The binder covers a mostly helical surface of its target, together with an extended stretch at the target's N terminus and a loop that carries a tryptophan. The target is an IMS import disulfide relay-system CHCH-CHCH-like Cx9C domain-containing protein from Chaetoceros, or possibly one domain of it.

Target sequence: MPAVLNSNELYSLGSGVNVCCNDAIKAYNEGKRDKLHPKDNKTNIDKLESCVAAVSSGAESHCTEQYGALKSCLTDNKNSWVNCMDIRRNLDLCLVKNKLGELSS

Starting minibinder, 86 residues: NLSFEDLSESPEGARDFLREVLEELEELEKEEEPPLVDVQLYFIYMRQALDVLGLRAEELEGMIFVEENKRAIISLMKEVIREALQ

Predicted complex (target, then binder):
Amino acid sequence: MPAVLNSNELYSLGSGVNVCCNDAIKAYNEGKRDKLHPKDNKTNIDKLESCVAAVSSGAESHCTEQYGALKSCLTDNKNSWVNCMDIRRNLDLCLVKNKLGELSS
Amino acid sequence: NLSFEDLSESPEGARDFLREVLEELEELEKEEEPPLVDVQLYFIYMRQALDVLGLRAEELEGMIFVEENKRAIISLMKEVIREALQ
Repeated sequence: MPAVLNSNELYSLGSGVNVCCNDAIKAYNEGKRDKLHPKDNKTNIDKLESCVAAVSSGAESHCTEQYGALKSCLTDNKNSWVNCMDIRRNLDLCLVKNKLGELSS
Repeated sequence: NLSFEDLSESPEGARDFLREVLEELEELEKEEEPPLVDVQLYFIYMRQALDVLGLRAEELEGMIFVEENKRAIISLMKEVIREALQ
């Protein structure tokens, strides 16, 4: 079941998704390159969906402060991303640490 | 196949990346049941490339990525990308 995210949340989590879910993205893209019907590529779709949901959940529970700061910054800047890049980097670092922490533990 | 590492920091590289995203969106739009997670992923890629170009995706601000909206979102992303490539 896919995560329910708005555009600000997706942008906020974007770098984290790209890094944390890289293997799932590659697997899904390989299925598309091989011209698998989406029904036949369902396992890869499900894995990618679960990974995006895990990043979203991790932001809410483990990176709450950084995620909240970025969302507030975007709101304060009319959803312009230019003035929020340092804050985004802080969130990205936190998300990566949580994913890498699982692997390192 | 699109990946985070394919995006160049140059304006021309970002435009090339957006052309690839547009092509993927056109193919996704043809599917009877496009996966929502694909729409989410292409939005992330589009936004990252727009950041390189200093552009906004105003048409998509406030959009909620749910099944009911996915085709409208695909259409809006295509519009945003086409405008950015002009």

All structures and binding effects here are computed, and none is measured. Each trial mutates the best binder so far, called the reference. Residues belong to the binder unless identified as the target's.

## Trial 1

In p.Asp38Glu + p.Arg47Met, both mutations fall in the binder's second helix. Asp38 hydrogen-bonds to target Tyr28 and forms a salt bridge with target Lys32, while Arg47 rests against target Tyr11 and Trp81. Set against the starting design, the variant shows superior predicted binding and becomes the reference.

Glu38 preserves the aspartate's interactions, and Met47 still touches target Tyr11. Elsewhere, Glu24 pairs with target Lys32. An uncharged side chain may suit the aromatic patch better, though neither mutation is tested alone.

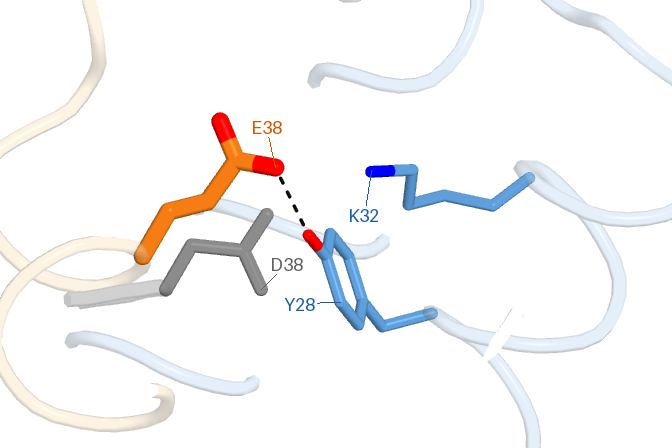
p.Asp38Glu beside target Tyr28 and Lys32, with the old side chain gray, the new one orange and target residues blue. Each close-up shows one of several predicted models, with close polar atoms joined by dashes; the text follows the consensus of the predictions, so the two can differ.

## Trial 2

Next comes p.Asn1Glu + p.Gln40Tyr. Terminal Asn1 touches target Arg33, and helical Gln40 contacts target Leu10 and hydrogen-bonds to the backbone of target Ala3. With these mutations in place, predicted affinity is lower, so the reference stays.

Tyr40 keeps the hydrogen bond and also reaches target Leu5 and Val52, but Glu1 has no lasting partner. The lost terminal contact or the ring's bulk may outweigh the extra packing.

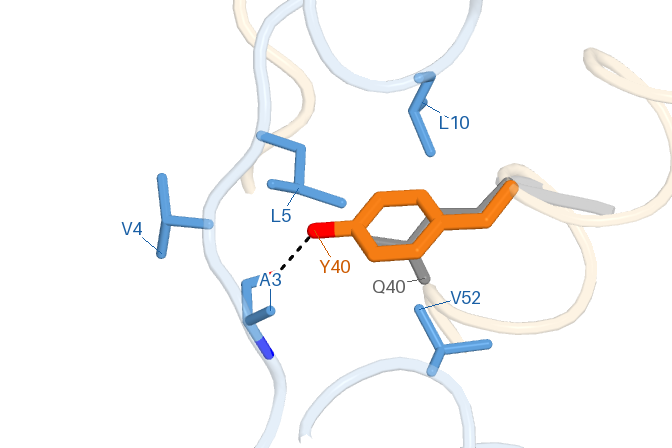
p.Gln40Tyr with target Ala3, Leu5, Leu10 and Val52.

## Trial 3

The pair p.Arg56Asn + p.Val66Thr alters the loop after the second helix, where Arg56 lies against target Lys78 and Val66 against target Val4. The upshot is that the variant is predicted to bind better, and both mutations carry forward.

Asn56 hydrogen-bonds to the target backbone at Lys78 and Asn79, while Thr66 makes no stable contact. Trading repulsion between positive charges for hydrogen bonds is a plausible explanation.

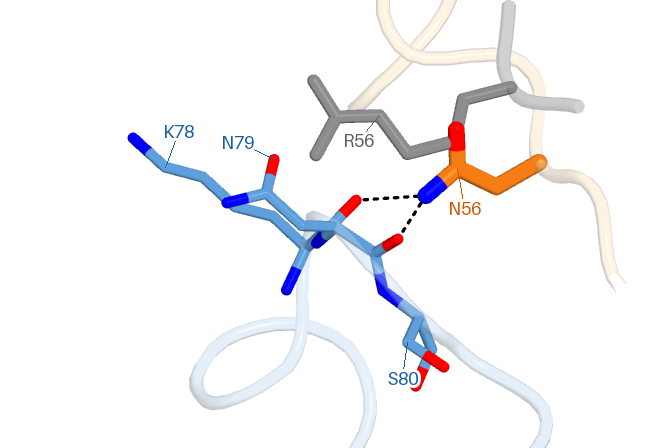
p.Arg56Asn with target Lys78, Asn79 and Ser80.

## Trial 4

Consider p.Phe4Trp + p.Leu36Arg + p.Glu61Lys + p.Ile64Arg. Phe4, in the N-terminal loop, covers target Val17, Asn18 and Ile25. Leu36 touches target Pro2, Glu61 touches target Lys78, and Ile64 grazes target Val4 through Asn6. The prediction: likely a poorer binder than the reference.

Trp4 shifts to target Asn18 and Val19, Arg64 meets target Val4, and Arg36 and Lys61 make only glancing contact. The larger ring may fit the hydrophobic patch less well, although any of the mutations could contribute.

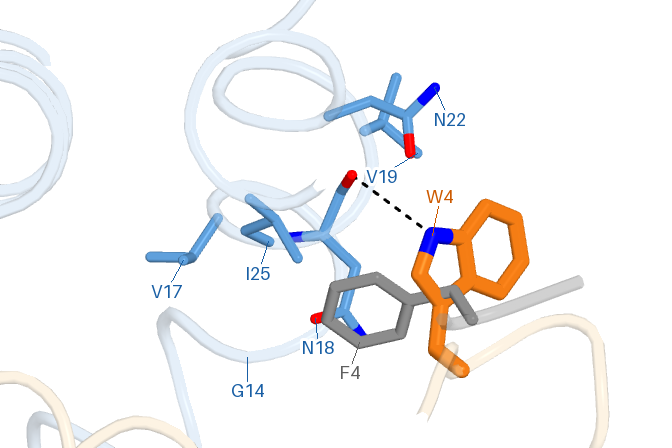
p.Phe4Trp with target Val17, Asn18, Val19 and Ile25.

## Trial 5

In p.Tyr42Ala + p.Glu61Ala, both side chains shrink to a methyl group. Helical Tyr42 hydrogen-bonds to target Tyr28 and Lys32, and loop residue Glu61 touches target Lys78. Compared with the reference, modelled binding is about the same, and neither mutation is kept.

Ala42 loses contact, while Ala61 settles against target Asn79. The tyrosine's hydrogen bonds may add little, as often happens where water can replace them.

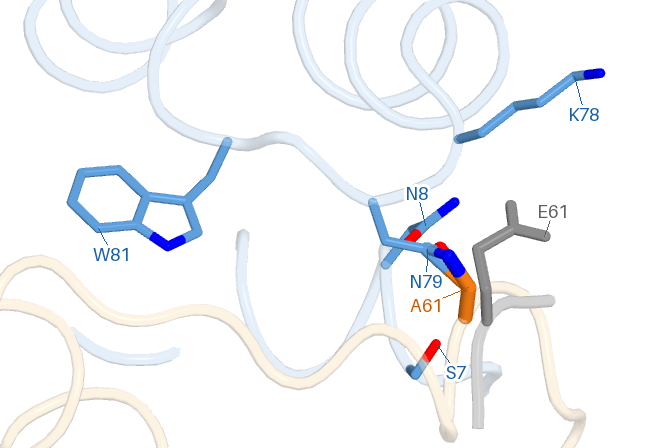
p.Glu61Ala with target Ser7, Lys78 and Asn79.

## Trial 6

The mutations p.Ile64Thr + p.Phe65Ile change neighbors in the loop. Ile64 skims the target's N-terminal stretch, while Phe65 pairs its backbone with target Leu5 and lies against target Ser7 and Leu10. Once both are introduced, affinity is expected to be lower.

Thr64 touches target Asn6. Ile65 retains the backbone pairing but no longer reaches target Ser7, suggesting that a branched side chain fills this space less well than phenylalanine.

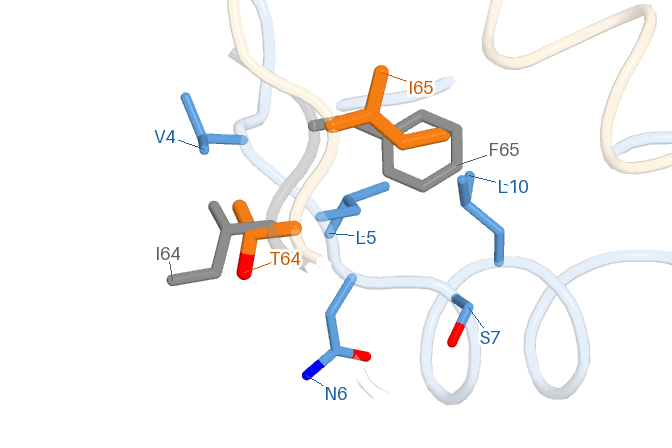
p.Ile64Thr + p.Phe65Ile with target Leu5, Asn6, Ser7 and Leu10.

## Trial 7

Now take p.Glu38Met + p.Gln40Met + p.Asp51Trp + p.Phe65Ile. Along the second helix, Glu38, Gln40 and Asp51 hydrogen-bond to target Tyr28, Ala3 and Tyr11, respectively. Asp51 also pairs with target Arg88, and Phe65 covers target Ser7 and Leu10. Here the verdict is that the variant is predicted to bind far worse.

Those polar links disappear, although the methionines keep their packing and Trp51 finds target Ser80 and Trp81. Ile65 again misses target Ser7. The losses probably add up.

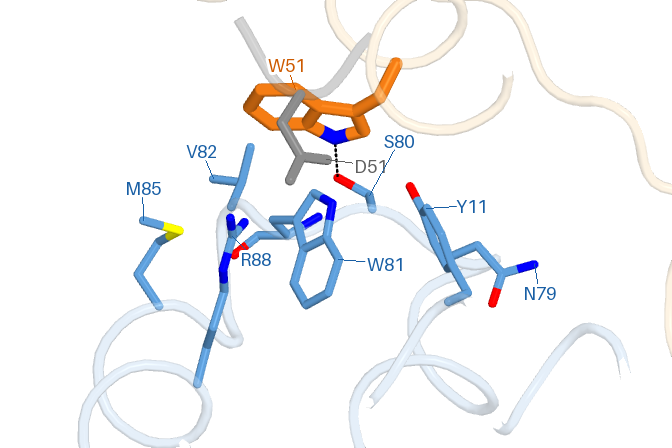
p.Asp51Trp with target Tyr11, Ser80, Trp81 and Arg88.

## Trial 8

The set p.Phe4Asn + p.Glu38Trp + p.Gly54Ile + p.Met63Asn spans the interface. Phe4 sits on target Val17, Asn18 and Ile25, and Glu38 on target Tyr28 and Ile45. Gly54 grazes target Val82, and Met63 pairs backbones with target Ser7. The computed result: likely a far poorer binder than the reference.

No reliable bound arrangement emerges, so new contacts cannot be read. Lost hydrophobic packing, crowding and a strained loop are all possible causes.

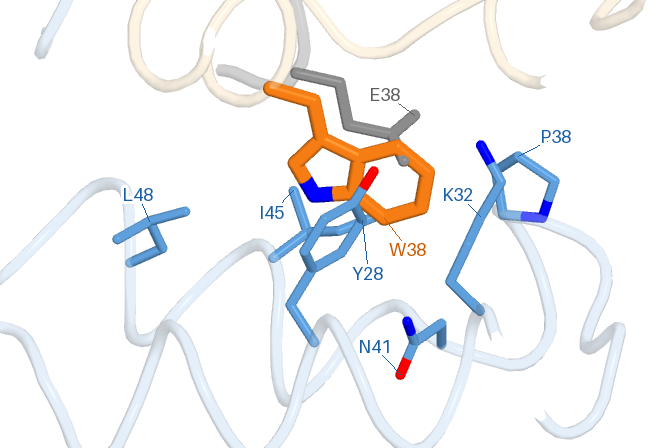
p.Glu38Trp with target Tyr28, Lys32 and Ile45.

## Trial 9

In p.Ile44His + p.Glu58Pro, helical Ile44 starts out against target Leu10, Gly14 and Val17, and loop residue Glu58 brushes target Lys78 and Asn79. Set beside the reference, the variant has inferior predicted binding.

His44 retains only target Gly14, and Pro58 has no steady partner. A polar ring probably suits this hydrophobic patch poorly, though proline may also distort the loop.

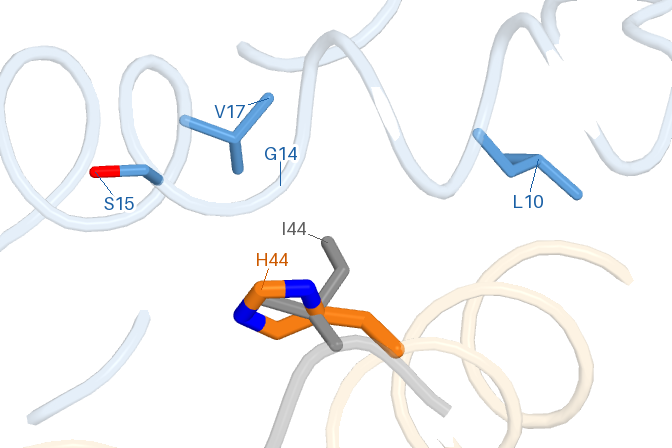
p.Ile44His with target Leu10, Gly14 and Val17.

## Trial 10

The next pair is p.Gln48Met + p.Glu61Gln. Helical Gln48 lightly touches target Gly14, Ser15 and Arg88, and Glu61 leans on target Lys78. With both mutations in the sequence, computed affinity falls.

Met48 meets target Gly14, while Gln61 only skims the surface. Elsewhere, Phe4 leaves target Val17 and Ile25, and Asn56 loses its hydrogen bond to target Asn79, so the cost may be indirect.

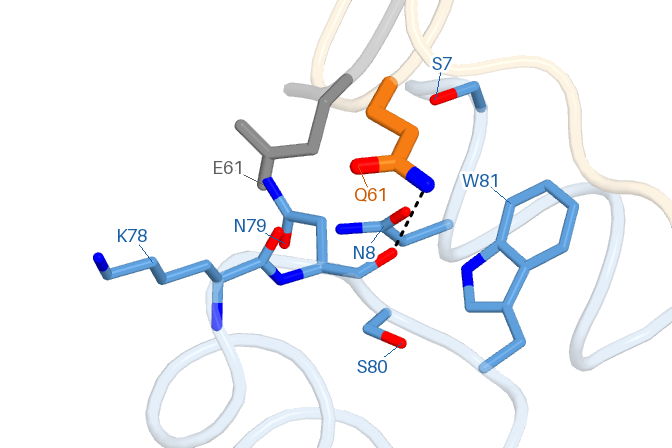
p.Glu61Gln with target Ser7, Lys78 and Asn79.

## Trial 11

Both sites in p.Leu36Ala + p.Phe43Tyr lie in the second helix. Leu36 contacts target Pro2, and Phe43 contacts target Ser7, Leu10 and Tyr11. As it turns out, this variant is predicted to bind much worse.

Ala36 falls out of contact, and Tyr43 loses target Tyr11. Met47 also parts from target Trp81. These modest changes do not readily explain so large a drop, or show which mutation causes it.

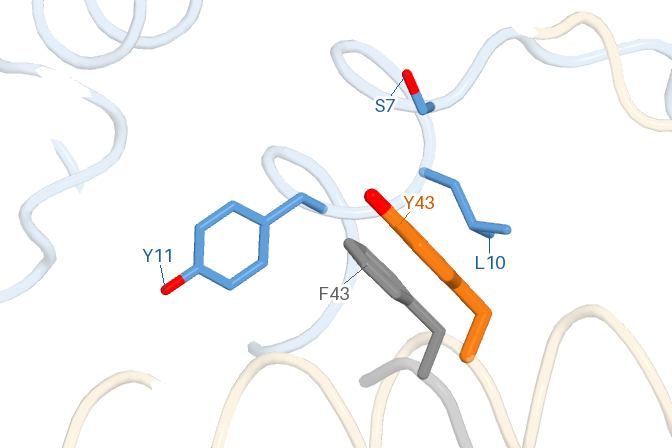
p.Phe43Tyr with target Ser7, Leu10 and Tyr11.

## Trial 12

The loop receives p.Leu60Ala + p.Glu67Arg. Leu60 hydrogen-bonds through its backbone to target Ser7, and Glu67 just reaches target Pro2. The modelled outcome: likely a weaker binder than the reference.

Ala60 keeps the backbone bond, and Arg67 finds no lasting contact. Phe4 and Met47 lose some packing, so perhaps the leucine helps support the binder's own shape.

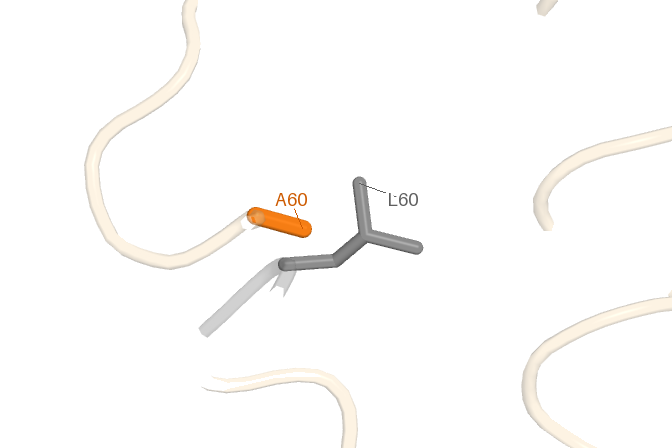
p.Leu60Ala, with no target residue near enough to draw.

## Trial 13

In p.Asn1Ser + p.Phe65Tyr, the outgoing Asn1 hydrogen-bonds to the backbone of target Asn29 and touches target Arg33. Phe65 lies on target Ser7 and Leu10. Against the reference, the variant's computed binding proves inferior.

Tyr65 adds a hydrogen bond to target Ser7 and contact with target Asn6, whereas Ser1 merely touches target Asn29. Phe4 and Ile44 both lose target Val17. A local gain may not repay losses elsewhere.

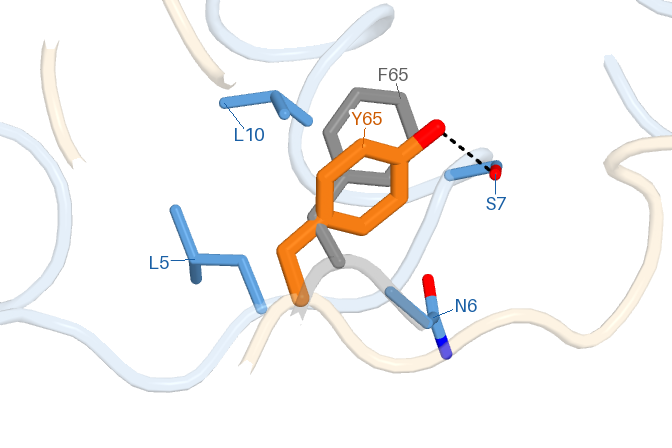
p.Phe65Tyr with target Leu5, Asn6, Ser7 and Leu10.

## Trial 14

The pair p.Glu38Asp + p.Met63Asn restores the starting aspartate and alters the loop. Glu38 contacts target Tyr28 and Ile45, and Met63 pairs backbones with target Ser7. Once these mutations are in, predicted affinity is far lower.

Asp38 engages target Tyr28 and Lys32 as it did originally, but Asn63 loses the backbone pairing, which passes to Gly62. A rearranged loop may be responsible, though the shorter acid could contribute.

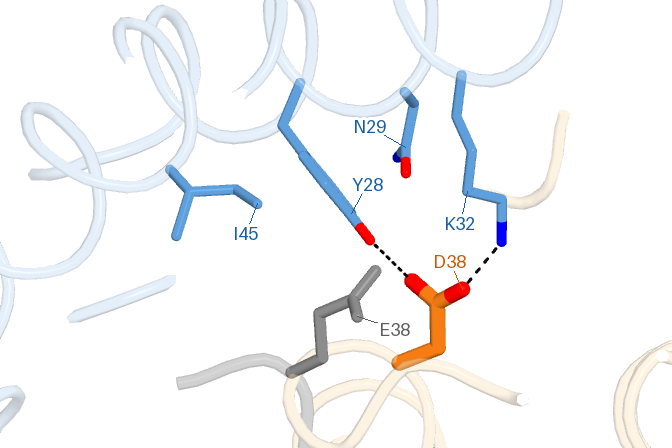
p.Glu38Asp with target Tyr28, Lys32 and Ile45.

## Trial 15

Consider p.Glu20Arg + p.Gln40Met + p.Phe43Tyr + p.Gln48Glu. Glu20, in the first helix, has no stable target contact, and Gln40 hydrogen-bonds to target Ala3. Phe43 covers target Ser7, Leu10 and Tyr11, and Gln48 grazes target Gly14, Ser15 and Arg88. The upshot is better predicted binding, and this variant becomes the reference.

Glu48 forms a salt bridge with target Arg88, hydrogen-bonds to target Trp81 and rests on target Tyr11. Met40 lies against target Leu5 and Leu10, Tyr43 keeps target Ser7 and Leu10, and Arg20 stays unengaged. The new charge pair is a plausible cause, but it is not isolated. Met40 and Tyr43 both appear in earlier rejected variants, a reminder not to judge a mutation by its group.

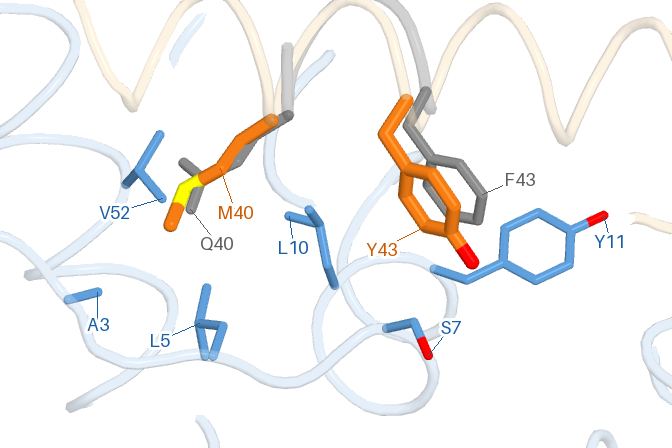
p.Gln40Met + p.Phe43Tyr with target Leu5, Ser7, Leu10 and Tyr11.

## Trial 16

Now take p.Pro35His + p.Tyr43Lys + p.Glu48Lys + p.Glu61Asp. Pro35, just before the second helix, touches target Ile45, and Tyr43 touches target Ser7 and Leu10. Glu48 pairs with target Arg88, and Glu61 brushes target Ser7. The prediction: likely a far poorer binder than the reference.

His35 keeps its contact and Asp61 hydrogen-bonds to target Asn79, but Lys43 retains only target Leu10. Lys48 puts a positive charge beside target Arg88, probably turning attraction into repulsion.

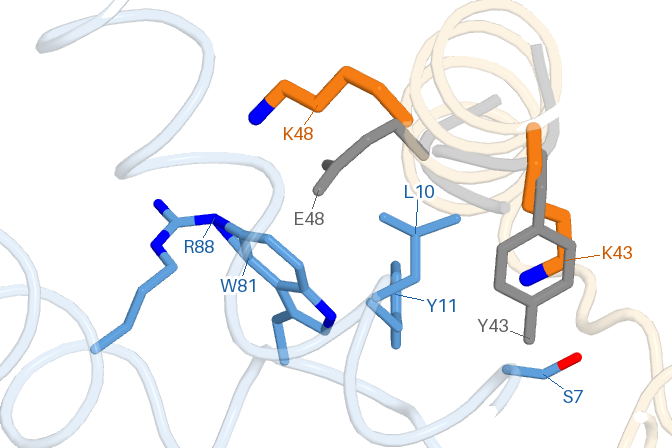
p.Tyr43Lys + p.Glu48Lys with target Leu10, Tyr11, Trp81 and Arg88.

## The resulting design

The best design comes from trial 15 and is predicted to bind far better than the start. It carries p.Glu20Arg + p.Asp38Glu + p.Gln40Met + p.Phe43Tyr + p.Arg47Met + p.Gln48Glu + p.Arg56Asn + p.Val66Thr.

Final sequence: NLSFEDLSESPEGARDFLRRVLEELEELEKEEEPPLVEVMLYYIYMMEALDVLGLNAEELEGMIFTEENKRAIISLMKEVIREALQ

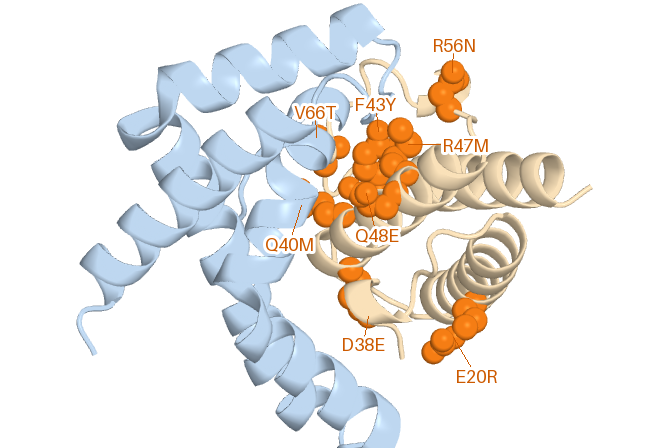
The final complex, with the target pale blue, the binder pale orange and side chains that differ from the start as orange spheres.

The predictions favor a second helix with a largely hydrophobic middle and acidic flanks. Met40, Tyr43 and Ile44 gather around target Leu10, and Met47 meets target Tyr11. On one side, Glu38 faces target Tyr28 and Lys32. On the other, Glu48 and Asp51 face the target's Trp81 and Arg88 patch.

In the loops, they favor Asn1 and Asn56 for hydrogen bonds to the target backbone, phenylalanine at positions 4 and 65, and the nonpolar Leu60 and Met63, whose backbones bond to target Ser7. They disfavor positive charge at positions 48 and 56, polar replacements at 44 and 63, and exchanging Leu36 for alanine or arginine. Because every trial combines mutations, each of these preferences remains an inference.